Scientist: An aspartate on a loop of the target, a GCN5-related N-acetyltransferase from Acidiphilium, sits where both helices of this 67-residue minibinder approach it.

The target sequence is: MHDRTGLTGTPPVAVRLVTARLRLAPLAIADAAELAAVTDHPIITGRIDFLSSPFGPAQARALIESAPGFHGIRLAADGQLIGLLGAHRGPTDGGGSAIEIGYWIGPAFQRCGYAREALTAMLRALHGEIVFAECHPANIPSWSLLRAVGFEPTGRAGKREGRERLSYVPPA

The starting binder is: SEARRREIERRYRDALLLLRSLEEKRRRRASSSSSSGDFSIFPGSLEDMIERVERLLDSLKRELAAV

Predicted complex (target, then binder):
């Protein structure tokens, strides 16, 4: 994560959102054990290169503390933590700022439309902001989701080799 | 206070555990031809995360010195 401390006086992203099935809120240290439990699975840790295996409460606490912008995704019905959505502000070449989106959903909760629902709500909350994501084109599920919610490929390489940058184009 | 000092020390140990895990992951990738490429859509790289955790460690060290 690049310098996302709001060096230009722009605060980090910290939102509380409610959707039909979800609540999103900034992660706190107290959430670490739940985050570890939903994250510590080979399908997650094996696909995200900065996540260790095992990914225990200590690693989760350190992750949450490492940067602002991590949000927990919880079921509204019972409060169960099912994943994480990151919205991380950083500087742009033009002197403003942009927000990079990332997410993961625990294996038991995948393919239920939760990632789309959470991302749609966050993008609405970030209206007026410059928002982007980086995604490997071979990551078909994530690529398709990003396209479906309004991201368009820019044709430019992302920061990491193999990933392409996509920019969010808000609805008219 | 002693309670505050212990809290900062625990946070420091947590950050060290994460850093060690990330450094091991970096070492495996450097010694392997595996193309386990980053399929996440999460911000940053392994190298960015290592740098961020290193900064956290420095900050906690300074907090501890101020207690």
């Amino acid at each position: 994560m690049h310098d996302r401390t709001g060096l230009t006086g722009t605060p980090p992203v910290a939102v509380r959102l409610v959707t039909a099935r979800l609540r999103l809120a900034p992660l706190a240290i107290a959430d670490a054990a739940e985050l570890a439990a939903v994250t510590d699975h080979p399908i997650i840790t094996g696909r995200i290169d900065f996540l260790s295996s095992p990914f225990g409460p200590a690693q989760a606490r350190a992750l949450i503390e490492s940067a602002p912008g991590f949000h927990g995704i919880r079921l509204a019905a019972d409060g169960q933590l099912i994943g994480l959505l990151g919205a991380h502000r950083g500087p742009t070449d033009g002197g403003g700022s942009a927000i990079e989106i990332g997410y993961w959903i625990g294996p038991a909760f995948q393919r239920c439309g939760y990632a789309r629902e959470a991302l749609t709500a966050m993008l609405r909350a970030l209206h007026g902001e410059i928002v982007f994501a980086e995604c490997h084109p071979a990551n078909i599920p994530s690529w398709s989701l990003l396209r479906a919610v309004g991201f368009e490929p820019t044709g430019r390489a992302g920061k990491r080799e193999g990933r392409e940058r996509l920019s969010y184009v808000p609805p008219a | 206070s002693e309670a505050r000092r212990r809290e900062i020390e625990r946070r420091y140990r947590d950050a060290l555990l994460l850093l060690r895990s990330l450094e091991e992951k970096r070492r495996r990738r450097a010694s392997s031809s595996s193309s386990s490429g980053d399929f996440s859509i999460f911000p940053g790289s392994l190298e960015d995360m290592i740098e961020r955790v290193e900064r956290l460690l420095d900050s906690l060290k300074r907090e501890l010195a101020a207690v």

Colleague: Every structure and outcome here comes from a computational prediction, and no binding is measured. Each candidate is made from the template, the best design so far.

Scientist: What does R11K/R29Y/M49Y do? Binder R11 and R29 form salt bridges with target E65 and D49, respectively, and M49 lies against target F50 and L63.

Colleague: It is computed to be strongly unfavorable. The binder has no reliable placement, so there are no new contacts to read, and the blame cannot be divided among the changes.

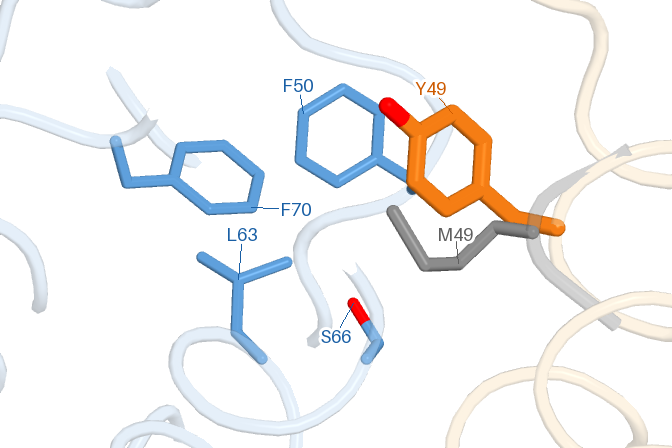
Binder M49Y, with the old side chain gray, the new one orange, and target F50, L63, S66 and F70 blue. In every panel, a dashed line is a polar contact in that particular model; the description keeps to bonds found in a majority of the models.

Scientist: And D14P? In the binder's first helix, D14 touches target A58 and pairs with target R61.

Colleague: That is also computed to be very unfavorable, with no dependable bound arrangement. Proline removes the charge and lacks the amide hydrogen a helix needs, so it probably harms both pairing and fold.

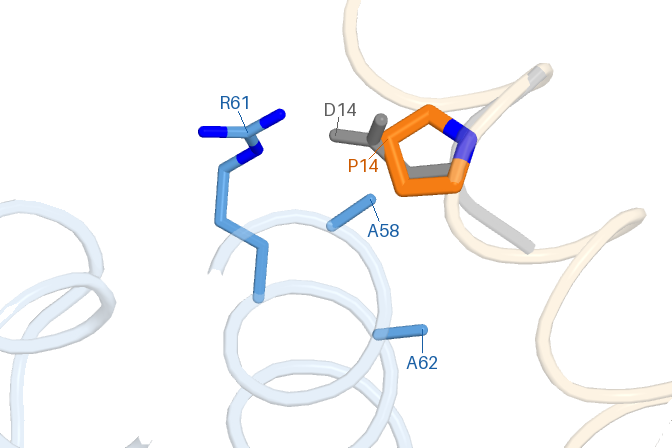
Binder D14P near target A58, R61 and A62.

Scientist: In the second helix, binder R52 rests against target S66 and A67. How does R52L fare?

Colleague: The change is computed to be favorable and enters the template. Leucine only grazes those residues, so contacts don't explain the gain. Perhaps a long, charged side chain is a burden where it has no acidic partner.

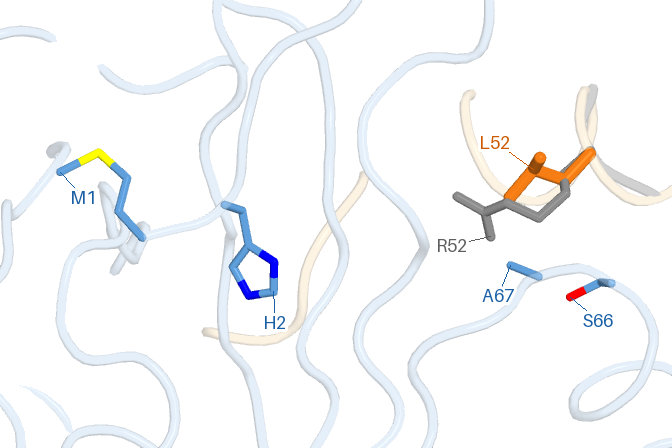
Binder R52L beside target S66 and A67.

Scientist: What about K25Y/S45T/L56F? Binder K25 hydrogen-bonds to the target backbone at T45, I48, D49 and L51. Binder S45 touches target R160, and binder L56 touches target E65.

Colleague: Together they are computed to be unfavorable. Tyrosine lies against target D49 and F50 without those hydrogen bonds, threonine keeps its neighbor, and phenylalanine adds target S66. The binder moves, and its R29 loses the salt bridge. Losing lysine's bonds is a plausible cause, though it isn't isolated here.

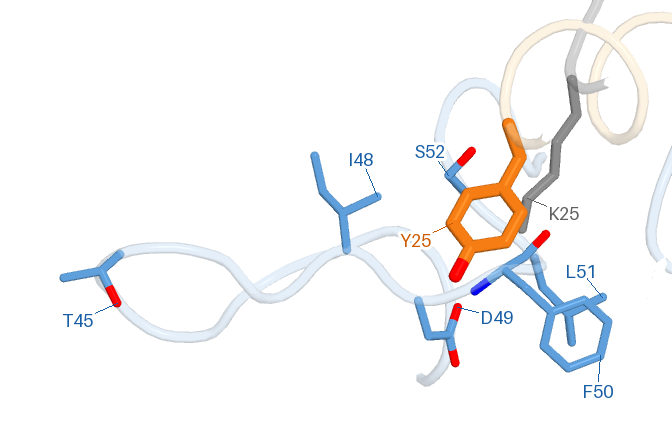
Binder K25Y with target T45, I48, D49, F50 and L51.

Scientist: P43, in the binder's loop, contacts target H88, E100, I101 and G102. What happens with P43F?

Colleague: The computed effect is unfavorable. The ring reaches target F70 and G86 but leaves I101, and binder F39 loses target H136. Replacing a rigid proline may disturb how the loop presents its other residues.

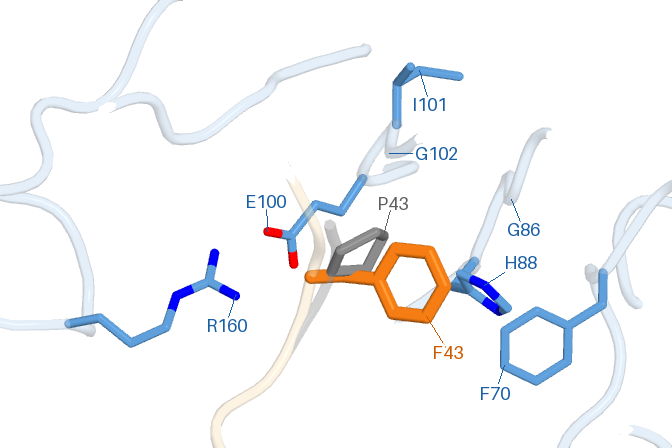
Binder P43F among target F70, G86, H88, E100 and G102.

Scientist: Next door, binder F42 sits among target F50, F70, L84, G86, H88, G102, Y103 and W104, its backbone bonded to target R163. What does F42Q do?

Colleague: It is computed to be about neutral, so the template stays. The binder repositions, and glutamine hydrogen-bonds to target D49 while touching I48, F50 and R163. Binder D38 gains a salt bridge with target R47. These polar contacts may offset leaving the aromatic pocket.

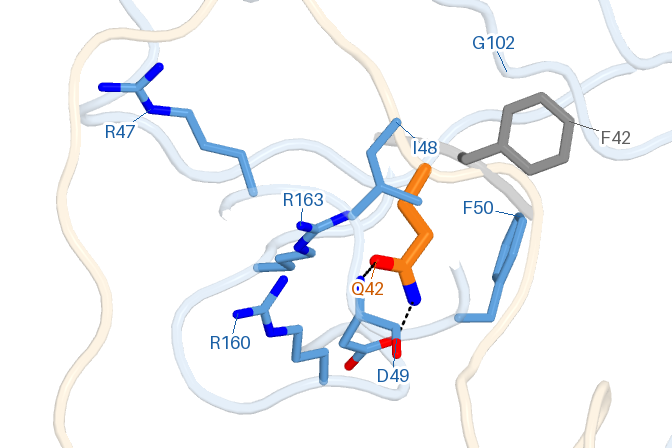
Binder F42Q with target I48, D49, F50 and R163.

Scientist: How about R11Y alone, replacing the arginine paired with target E65?

Colleague: This candidate is computed to be far less favorable, and no trustworthy complex emerges. The salt bridge may matter, though the earlier candidate with lysine here, alongside other changes, keeps the charge and still fares badly.

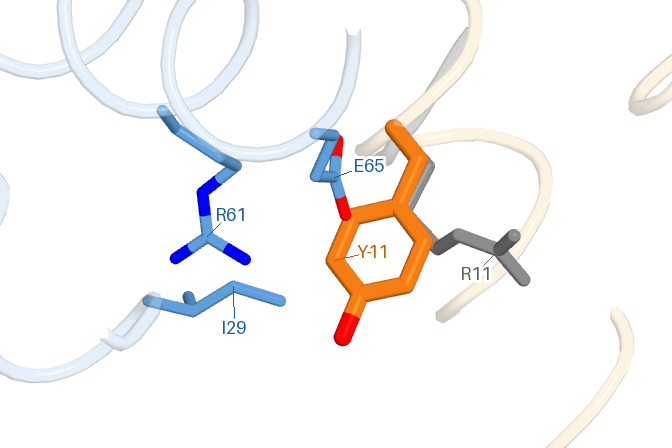
Binder R11Y near target R61 and E65.

Scientist: Binder L46 touches target D49 and hydrogen-bonds to it through its own backbone. What about L46I?

Colleague: The computed outcome is essentially unchanged, and leucine stays. Isoleucine keeps both interactions, presumably because a side chain of the same size leaves the backbone in place.

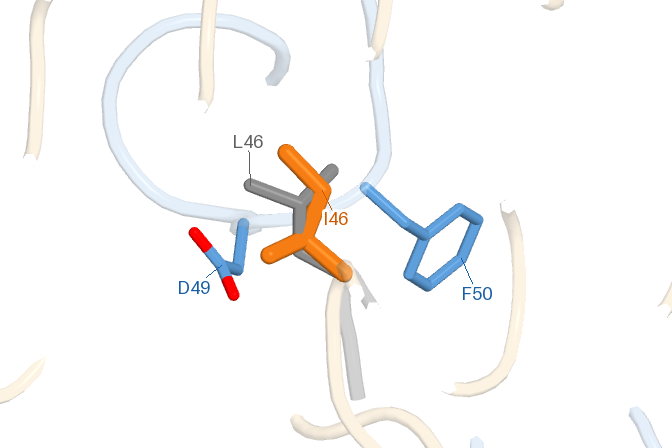
Binder L46I beside target D49 and F50.

Scientist: And F39G/I41F/L46V? Besides that leucine, it replaces binder F39, which contacts target H136, A138 and N139, and binder I41, which contacts target Y103, C135 and S142.

Colleague: The combination is computed to be favorable and becomes the template. Glycine keeps a backbone bond to target N139, phenylalanine lies against target Y103 and S142, and valine preserves leucine's interactions. Binder S40 gains a hydrogen bond to the target's R47 backbone. Aromatic packing and a more pliable loop may help, but no single change can take the credit.

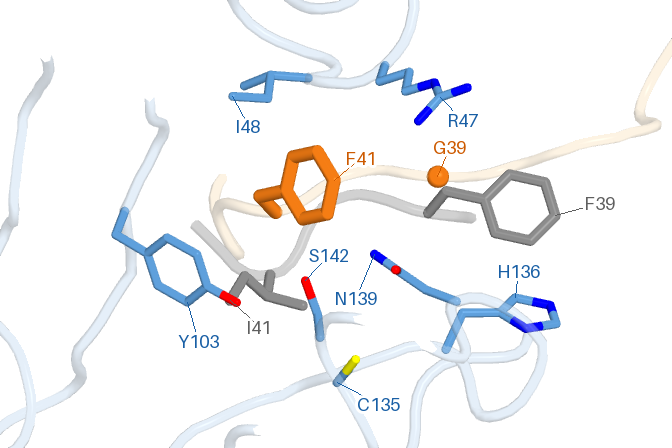
Binder I41F and F39G with target Y103, H136, N139 and S142.

Scientist: What comes of L17V/S40F/F42D? Binder L17 skims target A58 and Q59, S40 hydrogen-bonds with target R47, N139 and R163, and F42 fills the aromatic pocket.

Colleague: That set is computed to be unfavorable. The binder shifts, with valine closer against the same neighbors and the new phenylalanine against target R47, I48 and W104. Aspartate pairs with target R160 but sits near target E100 and E134. Charge repulsion, the vacated pocket and serine's lost bonds could all contribute.

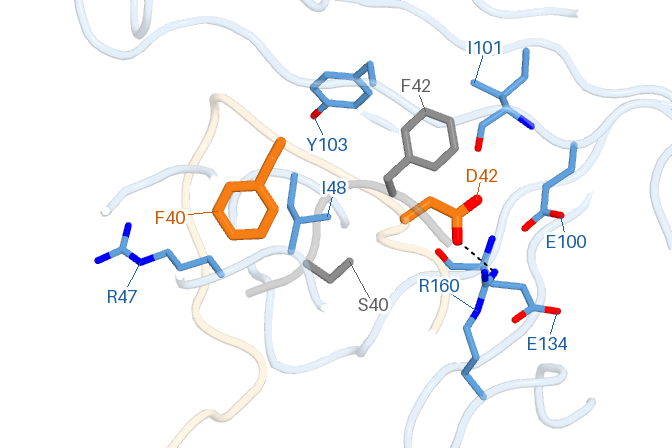
Binder F42D and S40F with target R47, I48, E100, E134 and R160.

Scientist: What about M49H, where binder methionine spans target F50 and L63?

Colleague: Histidine is computed to be unfavorable. It keeps target F50 but loses L63. A flexible, nonpolar chain probably fits this greasy patch better than a polar ring.

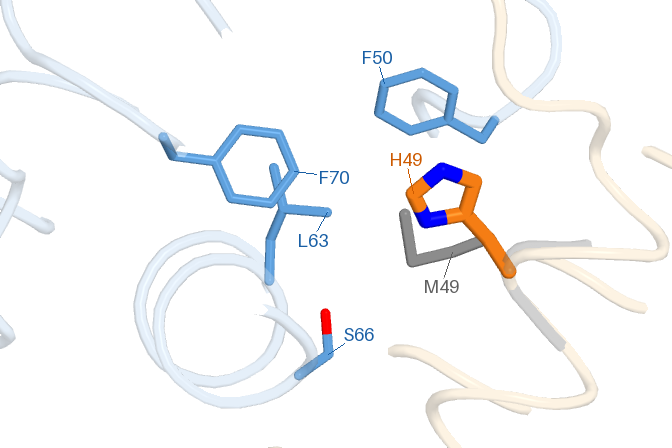
Binder M49H near target F50 and L63.

Scientist: In the present template, binder P43 touches target E100 and E134. How does P43F do here?

Colleague: Again it is computed to be unfavorable. The ring contacts target F70, G86, H88 and E100 through G102, but binder S40 loses hydrogen bonds to target R47 and R163. As before, the extra packing seems to come at a cost elsewhere in the loop.

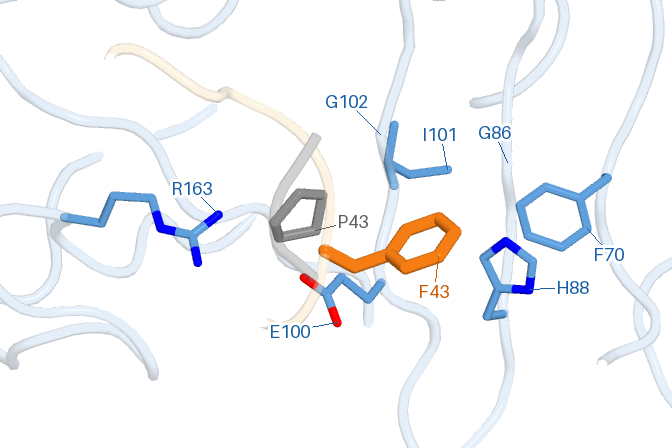
Binder P43F with target F70, H88, E100 and R163.

Scientist: Binder D48 only just reaches target K159. What does D48E do?

Colleague: It is computed to be favorable, and the template takes it. Glutamate forms salt bridges with target K159 and R160, and binder P43 gains a backbone bond to that arginine. The extra methylene likely brings the same charge within pairing distance.

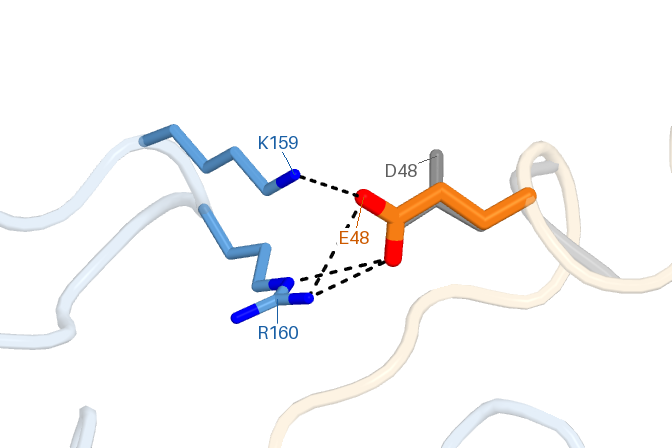
Binder D48E beside target K159 and R160.

Scientist: And R29K, at the binder's salt bridge to target D49?

Colleague: Little difference is computed, so arginine remains. Lysine keeps the bridge, suggesting that either positive side chain serves.

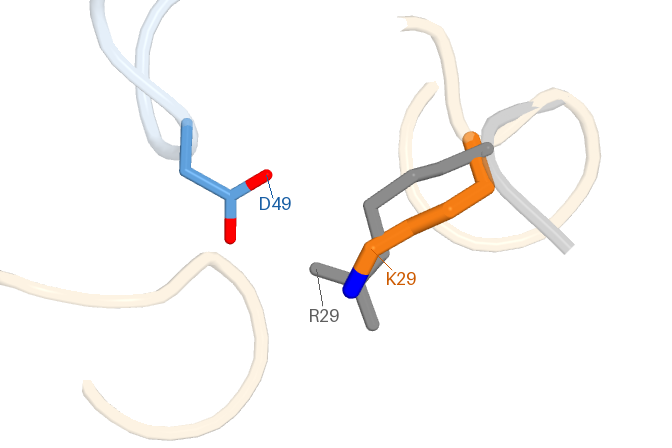
Binder R29K beside target D49.

Scientist: What about K25F alone, replacing the lysine that bonds to the target backbone around D49?

Colleague: The change is computed to be highly unfavorable. Phenylalanine finds no stable contact, the binder moves, and its F41 loses target Y103 and S142. Lysine's ammonium group probably anchors the binder among backbone carbonyls, which neither this ring nor the earlier tyrosine reproduces.

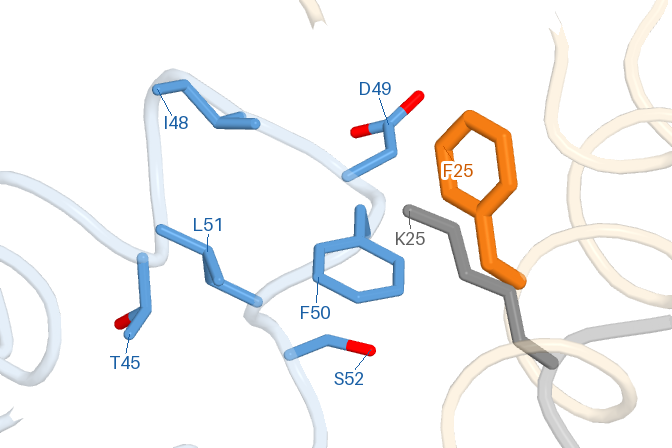
Binder K25F with target T45, I48, D49 and L51.

Scientist: Binder V46 still touches target D49 and makes the backbone bond. How does V46F fare?

Colleague: Phenylalanine there is computed to be unfavorable. The contact survives, but the hydrogen bond goes. Leucine, isoleucine and valine all keep it, so the ring's bulk may displace the backbone.

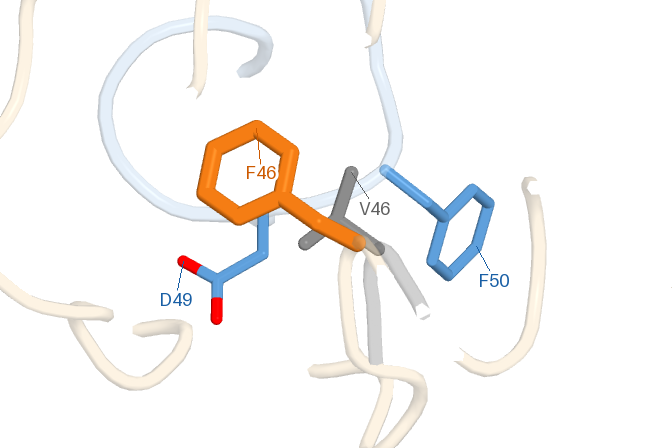
Binder V46F near target D49 and F50.

Scientist: What about D38N/F42D/P43F? Binder D38 brushes target R47, F42 occupies the pocket, and P43 meets target E100, E134 and R160.

Colleague: They are computed to be roughly neutral and aren't carried forward. In a shifted arrangement, asparagine grazes target A138, aspartate hydrogen-bonds to target N139, and the new phenylalanine contacts target F50, H88, G102, Y103 and W104. That ring appears to take over the pocket, which may explain why it is tolerated here but not beside binder F42.

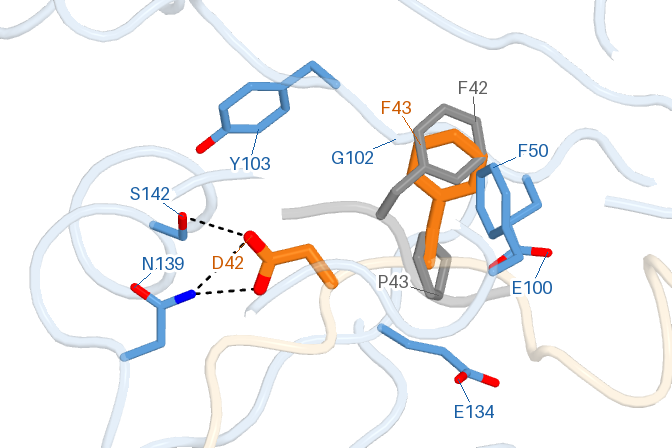
Binder F42D and P43F with target F50, G102, Y103 and N139.

Scientist: And L18H/R29W/D38L? Binder L18 lies against target Q59, A62 and L63, R29 pairs with target D49, and D38 lightly touches target R47.

Colleague: This candidate is computed to be sharply unfavorable. Histidine loses target L63, tryptophan lies along target G46 through D49 without a salt bridge, and leucine meets target A138. Binder K25 also loses its bond to the target's D49 backbone. Poorer nonpolar packing and lost polar anchoring may both matter, but the changes aren't separated.

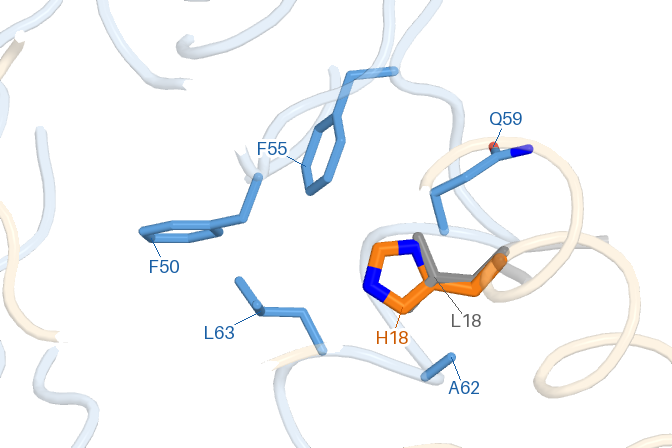
Binder L18H near target Q59, A62 and L63.

Scientist: Which design is best overall?

Colleague: The template carrying F39G/I41F/L46V/D48E/R52L, which is computed to be far more favorable than the start and has a confidently predicted interface.

Its sequence is: SEARRREIERRYRDALLLLRSLEEKRRRRASSSSSSGDGSFFPGSVEEMIELVERLLDSLKRELAAV

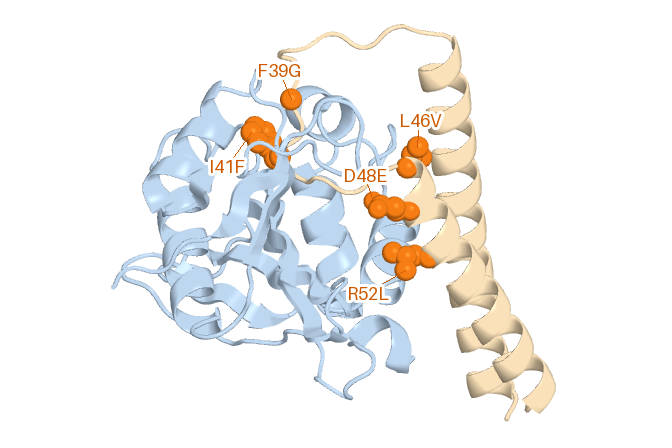
The whole final complex, with the target pale blue, the binder pale orange, and side chains that differ from the start as orange spheres.

Scientist: What does this target want from a binder?

Colleague: Around target D49, the predictions favor binder K25 bonding to the backbone, a positive charge at 29, and an aliphatic residue at 46. They favor keeping binder R11 and D14 opposite target E65 and R61, and placing glutamate at 48 to reach target K159 and R160. Nonpolar binder L18, L22 and M49 cover the patch at target F50 and L63, and leucine is preferred to arginine at binder position 52.

In the binder's loop, the favored arrangement has S40 making hydrogen bonds, F41 against target Y103, and F42 in the aromatic pocket beside P43, although glutamine at 42 does about as well in an earlier template. The predictions argue against proline at binder position 14, aromatic rings at 11, 25 or 46, histidine at 49, and phenylalanine at 43 while F42 remains.